An arginine on a strand of the target, PTS sugar transporter subunit IIB from Zobellella, marked the site studied here. The site also included a hydrophobic strand surface, a charged stretch of helix and adjoining loops.

Target: MNHHSVVTELLAALGGADNLARLSHCATRLRVDLHDETRFDKERIERLAPVVAVIEGSVLGQHKAYQLVVGPDNSQALYQALVEAGRLEQGKERGRLKGLTRRLFGNRD

Starting nanobody: QLQLVESGGGLVQAGGSMRLSCAASRNIANDHMGWHRQAPGKQRELVAKIIFRGTVYADSVKGRFTISRDNTKNTVYLQMNSLKVEDTAVYYCAAYSFTEAELYWGQGTQVTVSS

Predicted complex (target, then binder):
Amino acid sequence: MNHHSVVTELLAALGGADNLARLSHCATRLRVDLHDETRFDKERIERLAPVVAVIEGSVLGQHKAYQLVVGPDNSQALYQALVEAGRLEQGKERGRLKGLTRRLFGNRD
Amino acid sequence: QLQLVESGGGLVQAGGSMRLSCAASRNIANDHMGWHRQAPGKQRELVAKIIFRGTVYADSVKGRFTISRDNTKNTVYLQMNSLKVEDTAVYYCAAYSFTEAELYWGQGTQVTVSS
Repeated sequence: MNHHSVVTELLAALGGADNLARLSHCATRLRVDLHDETRFDKERIERLAPVVAVIEGSVLGQHKAYQLVVGPDNSQALYQALVEAGRLEQGKERGRLKGLTRRLFGNRD
Repeated sequence: QLQLVESGGGLVQAGGSMRLSCAASRNIANDHMGWHRQAPGKQRELVAKIIFRGTVYADSVKGRFTISRDNTKNTVYLQMNSLKVEDTAVYYCAAYSFTEAELYWGQGTQVTVSS
């Protein structure tokens, strides 16, 4: 399944790549920590086809955590697509964000 | 613990209609509910879902299928109209329980659309 269009909309609803402080996944869920929780559009995310539920987590220091329940068929593919979309969005700022990009969205080399 | 039992599947001619039912073992008013399908050799895909403030449909079924819920009967329905051969699949009911933090699936019901 091609998740590109879903993930583009997901990234926008999370407030863009610069709003992501942490991104990880498990077998059935994506976990996102956001710098600015007011840019989180829960209703928009809940309407995405692969998203079963949005769960608010605890505040972790300066960041608000969320879990997106996407089921076992979608978790890894959506995670990888979201990492790629974040890299593309931040492409023009490669130099300043290179270290952060490697940590959050993987190494581009 | 939530049990989901699908019914209403079977054989139908292309262009026909069919209604699937999913009986839940408890009240489902506060759950996200949905129908998914899996055709032979393909991955399971969303057909329709009910979230707290609306419904979502896959593009391939918009205008033809309608999901609904009757909370007095703890039942979710999928009304399928203008059926196509491409709609042939096993249809699964799904529920996400916020209280139990668990995703539940039914056993599935076969829908076969013949030309």

All structures and binding outcomes below came from computation, not experiment. Numbering ran sequentially along each chain, without an antibody scheme. Every change was made in the binder, starting from the best design so far, called the parent.

## Design 1

The first change was V to T at position 56 in CDR2, where valine rested against target R47. Introduced into the parent, it produced a predicted loss in binding. No reliable pose emerged, perhaps because a hydroxyl suited the arginine's aliphatic stem less than a methyl did.

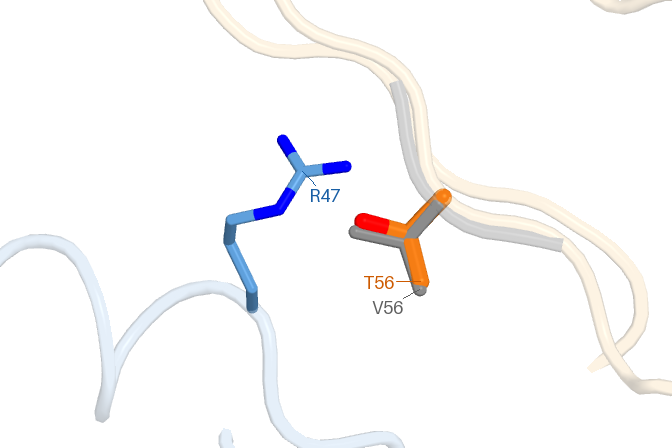
V to T at position 56 near target R47, overlaid on the parent's pose, with the old side chain gray, the new orange and the target blue. Here and below, any dashes link polar atoms that lie close in one sampled model; a bond that most other predictions lack is treated as absent in the text.

## Design 2

In CDR3, A to D at position 101 replaced an alanine whose backbone hydrogen-bonded to target R29. Carrying it, the binder was predicted to bind worse than the parent. Despite the complementary charges, its placement was uncertain, leaving no contacts to explain the loss.

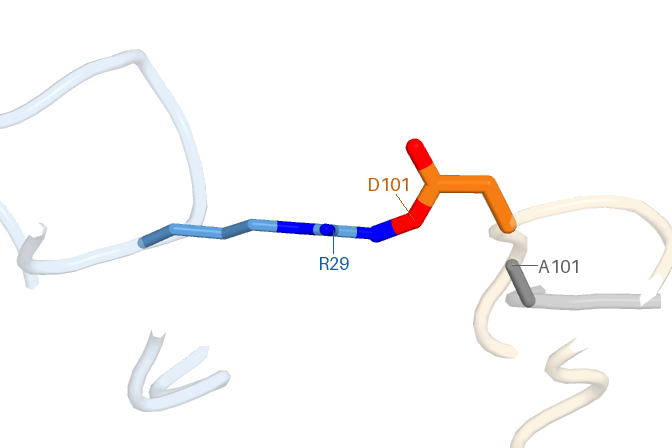
A to D at position 101, beside target R29.

## Design 3

I to W at position 51 came with A to L at position 101. The CDR2 isoleucine had touched target E46 and R47, and the alanine's backbone target R29. With both changes, binding was expected to be poorer. The complex was not confidently modelled; either larger side chain may have crowded it.

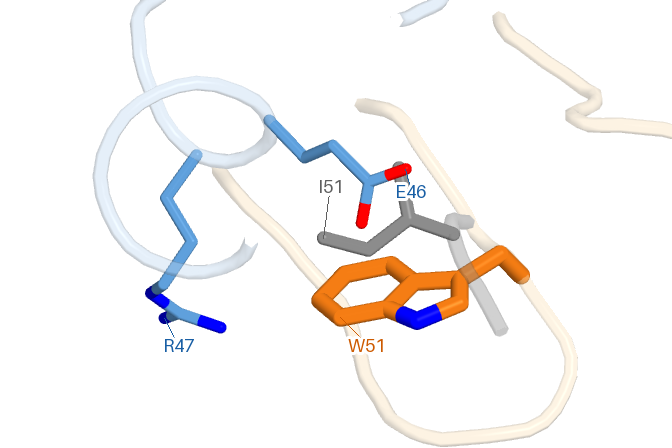
I to W at position 51 on the parent's pose, with target E46 and R47.

## Design 4

H to Y at position 32 altered a CDR1 histidine that hydrogen-bonded to the target's V52 backbone and touched its A53. The change lowered predicted binding. No dependable pose remained, possibly because tyrosine could not reproduce that bond.

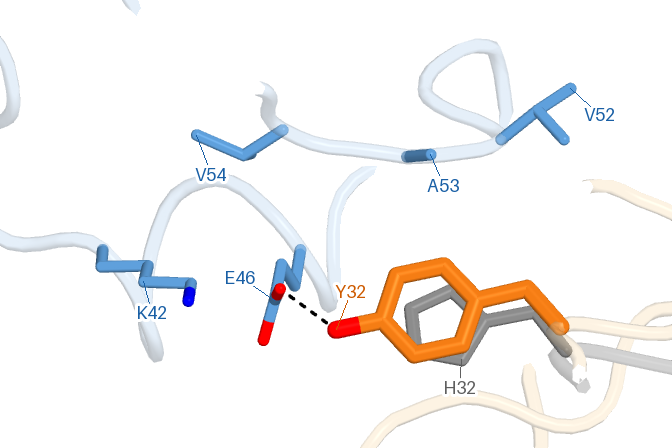
H to Y at position 32, near target E46, V52 and A53.

## Design 5

I to Y at position 51 accompanied G to Q at position 54. Isoleucine had lain against target E46 and R47, while glycine had no consistent partner. This binder was modelled as binding worse than the parent. Its placement was unresolved; added bulk or lost glycine flexibility could have been responsible.

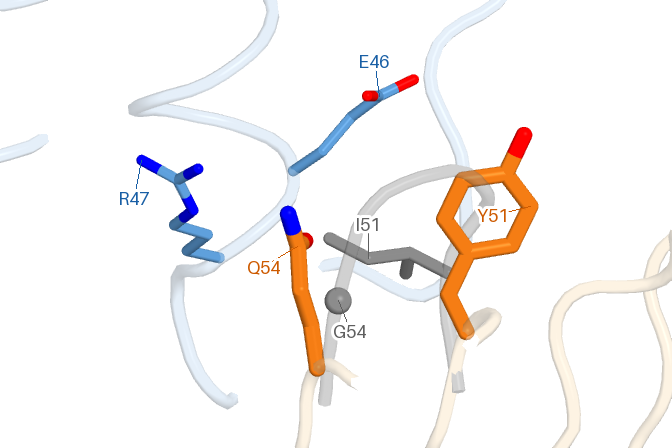
I to Y at position 51 and G to Q at position 54, with target E46 and R47.

## Design 6

I to T at position 51 put a smaller, polar residue where isoleucine met target E46 and R47. Binding was expected to be poorer. Again there was no trustworthy pose, suggesting that hydrophobic contact with the helix mattered.

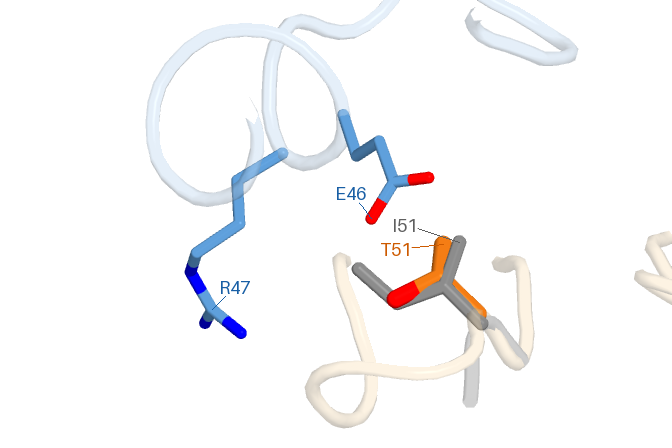
I to T at position 51 on the parent's pose, with target E46 and R47.

## Design 7

Y to F at position 96 removed the hydroxyl from a CDR3 tyrosine that hydrogen-bonded to target R29 and covered target V52, A53, I55 and V69. The change produced a predicted gain in binding and was kept. Phenylalanine retained the hydrophobic contacts without the bond, while binder F98 left target I55. The ring apparently mattered most, and the hydroxyl may have cost more to desolvate than its bond repaid.

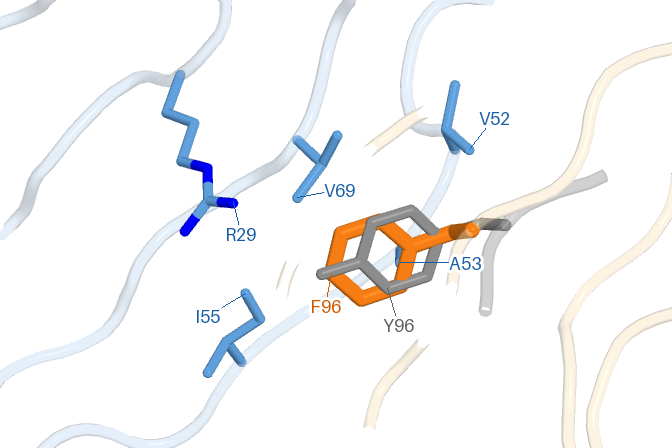
Y to F at position 96, among target R29, V52, A53, I55 and V69.

## Design 8

R to H at position 53 joined A to D at position 101. Arginine had formed a salt bridge with target E43, and alanine a backbone bond with target R29. Carrying both, the binder was predicted to bind better, and became the parent.

Binder H53 rested on target E43, and D101 added a salt bridge to its backbone bond with target R29. Binder I51 and F98 picked up contact with target R47 and I55, respectively. The new bridge plausibly helped, but aspartate alone had hurt in design 2, so neither change could take sole credit.

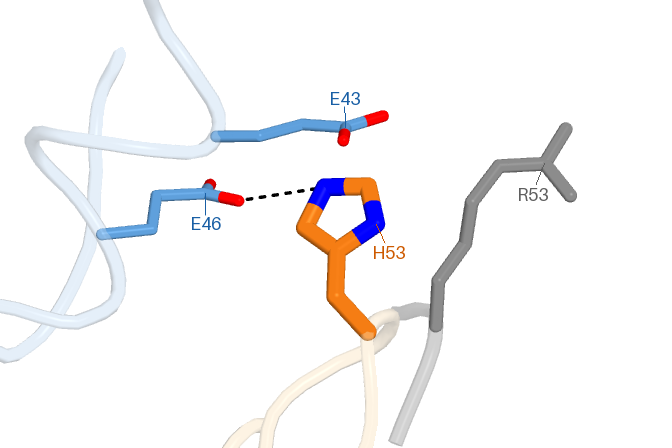
R to H at position 53, near target E43 and E46.

## Design 9

H to Y at position 32 was paired with H to R at position 53. The first histidine had bonded to the target's V52 backbone, and the second touched target E43. Binding was expected to be much poorer. Arginine restored the E43 salt bridge, but tyrosine bonded to target E46 instead, and binder F96 lost target V52. Loosening around V52 was a plausible cause.

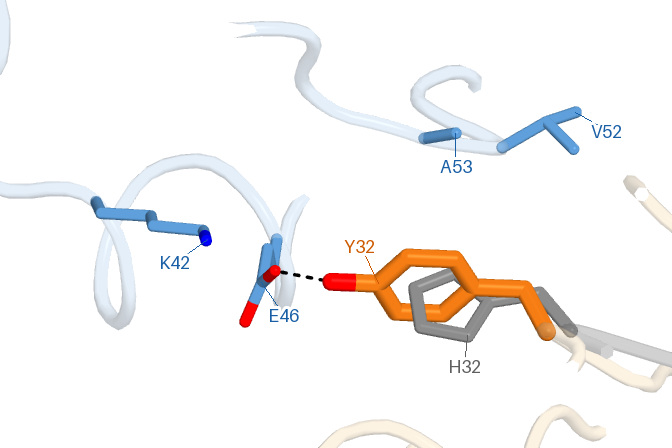
H to Y at position 32, with target K42, E46, V52 and A53.

## Design 10

K to V at position 49 came with V to W at position 56. The CDR2 lysine had hydrogen-bonded to the backbone of target E46, L48 and V51; valine had touched target R47. Together they produced a large predicted loss. No convincing pose was found, perhaps for want of lysine's bonds, although tryptophan's bulk could have contributed.

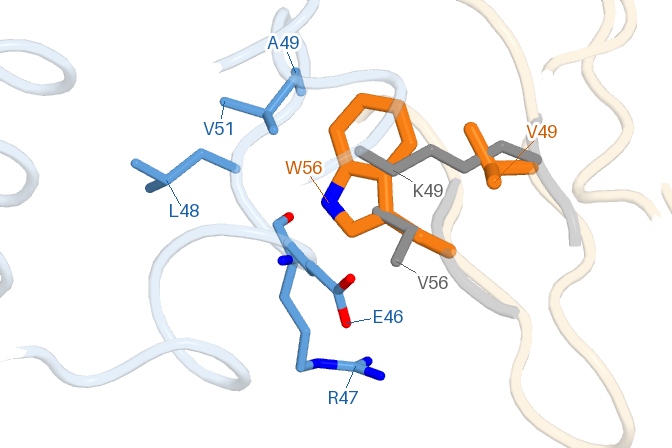
K to V at position 49 and V to W at position 56 on the parent's pose, with target E46, R47, L48 and V51.

## Design 11

F to S at position 52 replaced a CDR2 ring with no stable target contact. With serine, the binder was predicted to bind better, and became the parent. Serine only grazed target E46, while target R47 gained contact with binder K49 and lost a bond to the backbone of binder T55. A small polar residue may have let the loop settle differently.

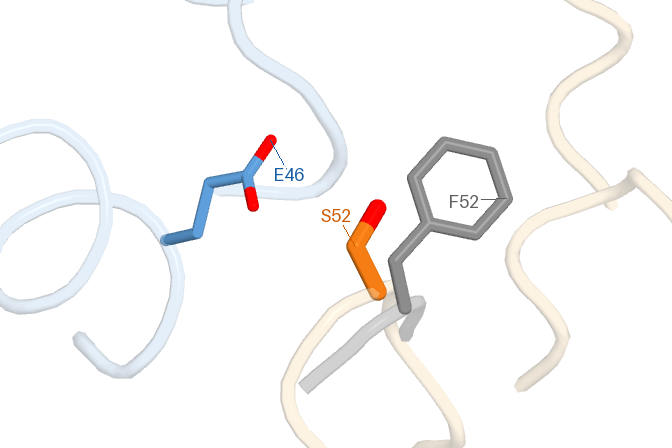
F to S at position 52, beside target E46.

## Design 12

S to I at position 52 enlarged the residue brushing target E46. Binding was expected to be far poorer. Isoleucine found no lasting partner, and binder K49 lost its packing against target R47. Like phenylalanine, it was probably too bulky or hydrophobic here.

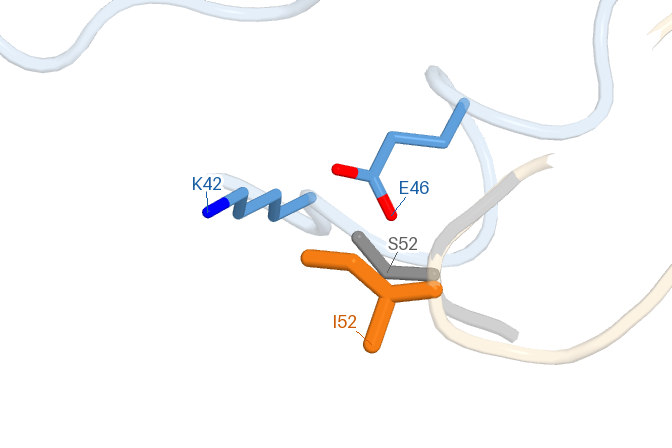
S to I at position 52, near target K42 and E46.

## Design 13

D to P at position 101 replaced the aspartate holding target R29 through both backbone and side chain. The change produced a steep drop in predicted binding. Proline kept the backbone bond but not the salt bridge, suggesting that charge mattered in this parent, though proline's rigidity might also have hurt.

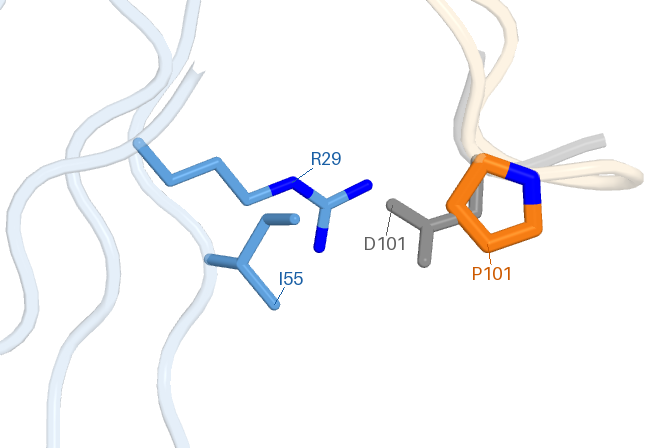
D to P at position 101, with target R29 and I55.

## Design 14

I to P at position 51 revisited the contact with target E46 and R47. The binder was predicted to bind worse than the parent. Proline reached only E46, and although binder S52 and T55 gained hydrogen bonds, binder R44 lost its salt bridge to target D73 and F98 its contact with target I55. Reduced helix coverage may have shifted the binder.

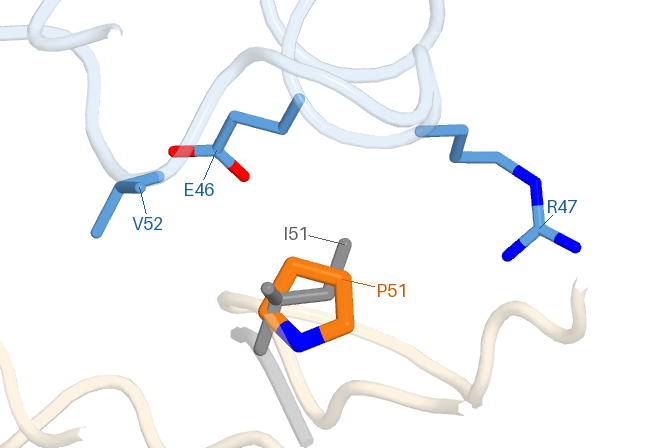
I to P at position 51, with target E46, R47 and V52.

## Design 15

F to L at position 98 removed a CDR3 ring lying on target A53 and I55. Binding was expected to be poorer. Leucine scarcely reached either, probably lacking the ring's breadth. The contacts from binder R44 to target D73 and from binder K49 to target R47 also disappeared.

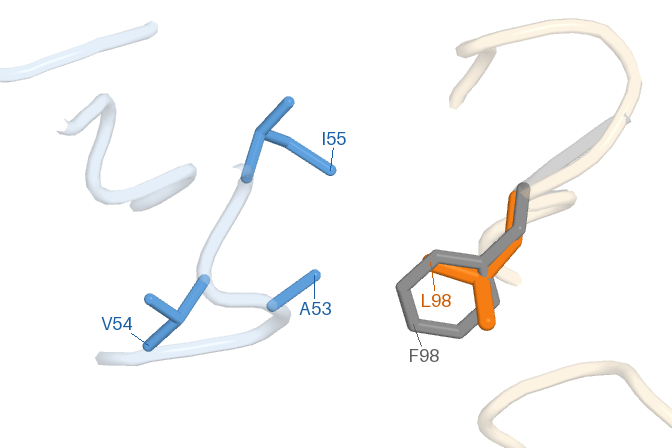
F to L at position 98, beside target A53, V54 and I55.

## Design 16

H to Y at position 32 and H to R at position 53 returned, now alongside binder S52. The histidines had hydrogen-bonded to the target's V52 backbone and E43, respectively. The pair produced a predicted loss, milder than in design 9. Tyrosine again bonded to target E46 and arginine bridged to target E43, while binder F96 and F98 lost target V52 and I55, respectively. New bonds from S52 to target E46 may have softened the cost.

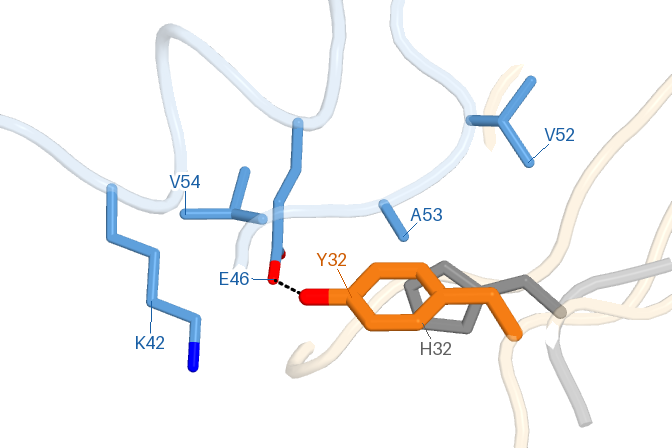
H to Y at position 32, among target E46, V52, A53 and V54.

## Design 17

F to V at position 96 shrank the side chain spanning target V52, A53, I55 and V69. With valine, the binder was predicted to bind far worse. Valine missed I55, and binder H32, R44 and K49 each lost an interaction, despite new contacts from binder S52 and D101. The ring seemed to seat the wider interface.

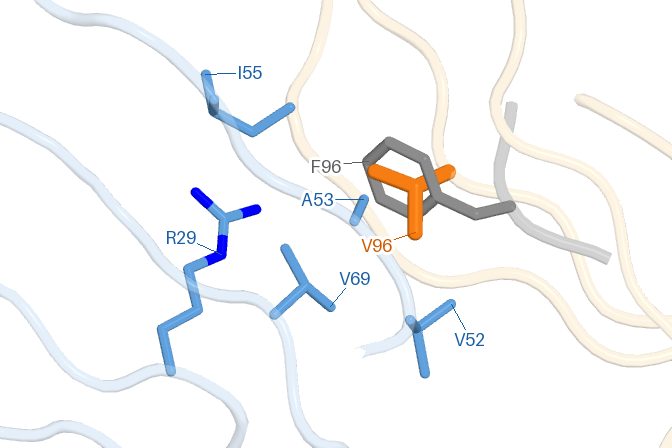
F to V at position 96, with target V52, A53, I55 and V69.

## Design 18

K to E at position 49 reversed the charge of the lysine that bonded to the backbone of target E46, L48 and V51 and touched target R47. Binding was expected to be much poorer. The binder could not be placed reliably, probably because a carboxylate cannot donate hydrogen bonds to backbone carbonyls.

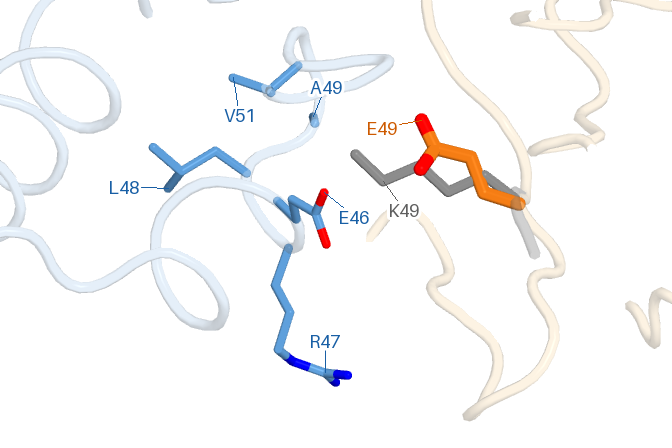
K to E at position 49 on the parent's pose, with target E46, R47, L48 and V51.

## Design 19

K to Q at position 49 and I to L at position 51 altered that same backbone-binding lysine and the isoleucine on target E46 and R47. They produced a large predicted loss, with no credible pose. Neutral glutamine was probably a poor substitute for an ammonium group, though leucine's effect was not isolated.

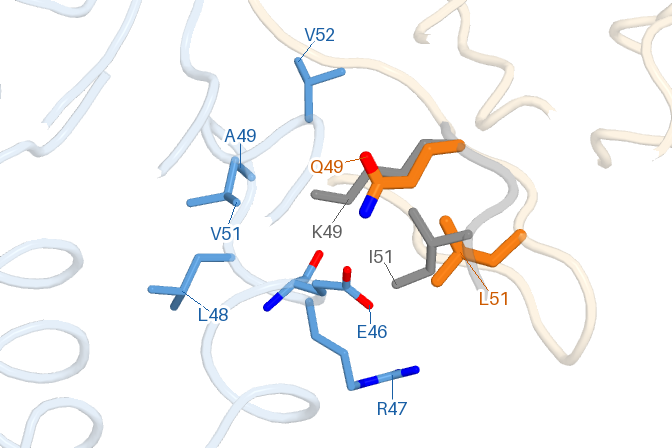
K to Q at position 49 and I to L at position 51 on the parent's pose, with target E46, R47, L48 and V51.

## What the predictions favored

Design 11 ranked best overall: QLQLVESGGGLVQAGGSMRLSCAASRNIANDHMGWHRQAPGKQRELVAKIISHGTVYADSVKGRFTISRDNTKNTVYLQMNSLKVEDTAVYYCAAFSFTEDELYWGQGTQVTVSS

It differed from the start by S52, H53, F96 and D101, and was predicted to bind far better, with a moderately confident interface.

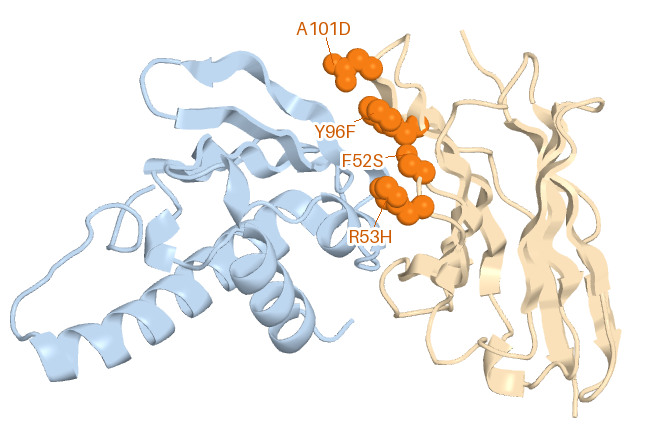
The final complex, with the target pale blue, the binder pale orange and side chains differing from the start as orange spheres.

The predictions favored a lysine at binder position 49 to engage the target backbone where helix gave way to loop, and phenylalanines at 96 and 98 to cover the hydrophobic strands. Histidine at 32 supplied a bond to the target's V52 backbone, while isoleucine at 51 and valine at 56 packed against the helix. Aspartate at 101 suited target R29 when binder F96 and H53 were present, and position 52 did best with a small, polar serine.

They disfavored replacing the binder's K49 or I51, trading either CDR3 phenylalanine for a smaller aliphatic residue, and placing tyrosine at 32, a bulky hydrophobe at 52, threonine at 56 or proline at 101. Extra hydrogen bonds did not make up for lost hydrophobic packing in these models.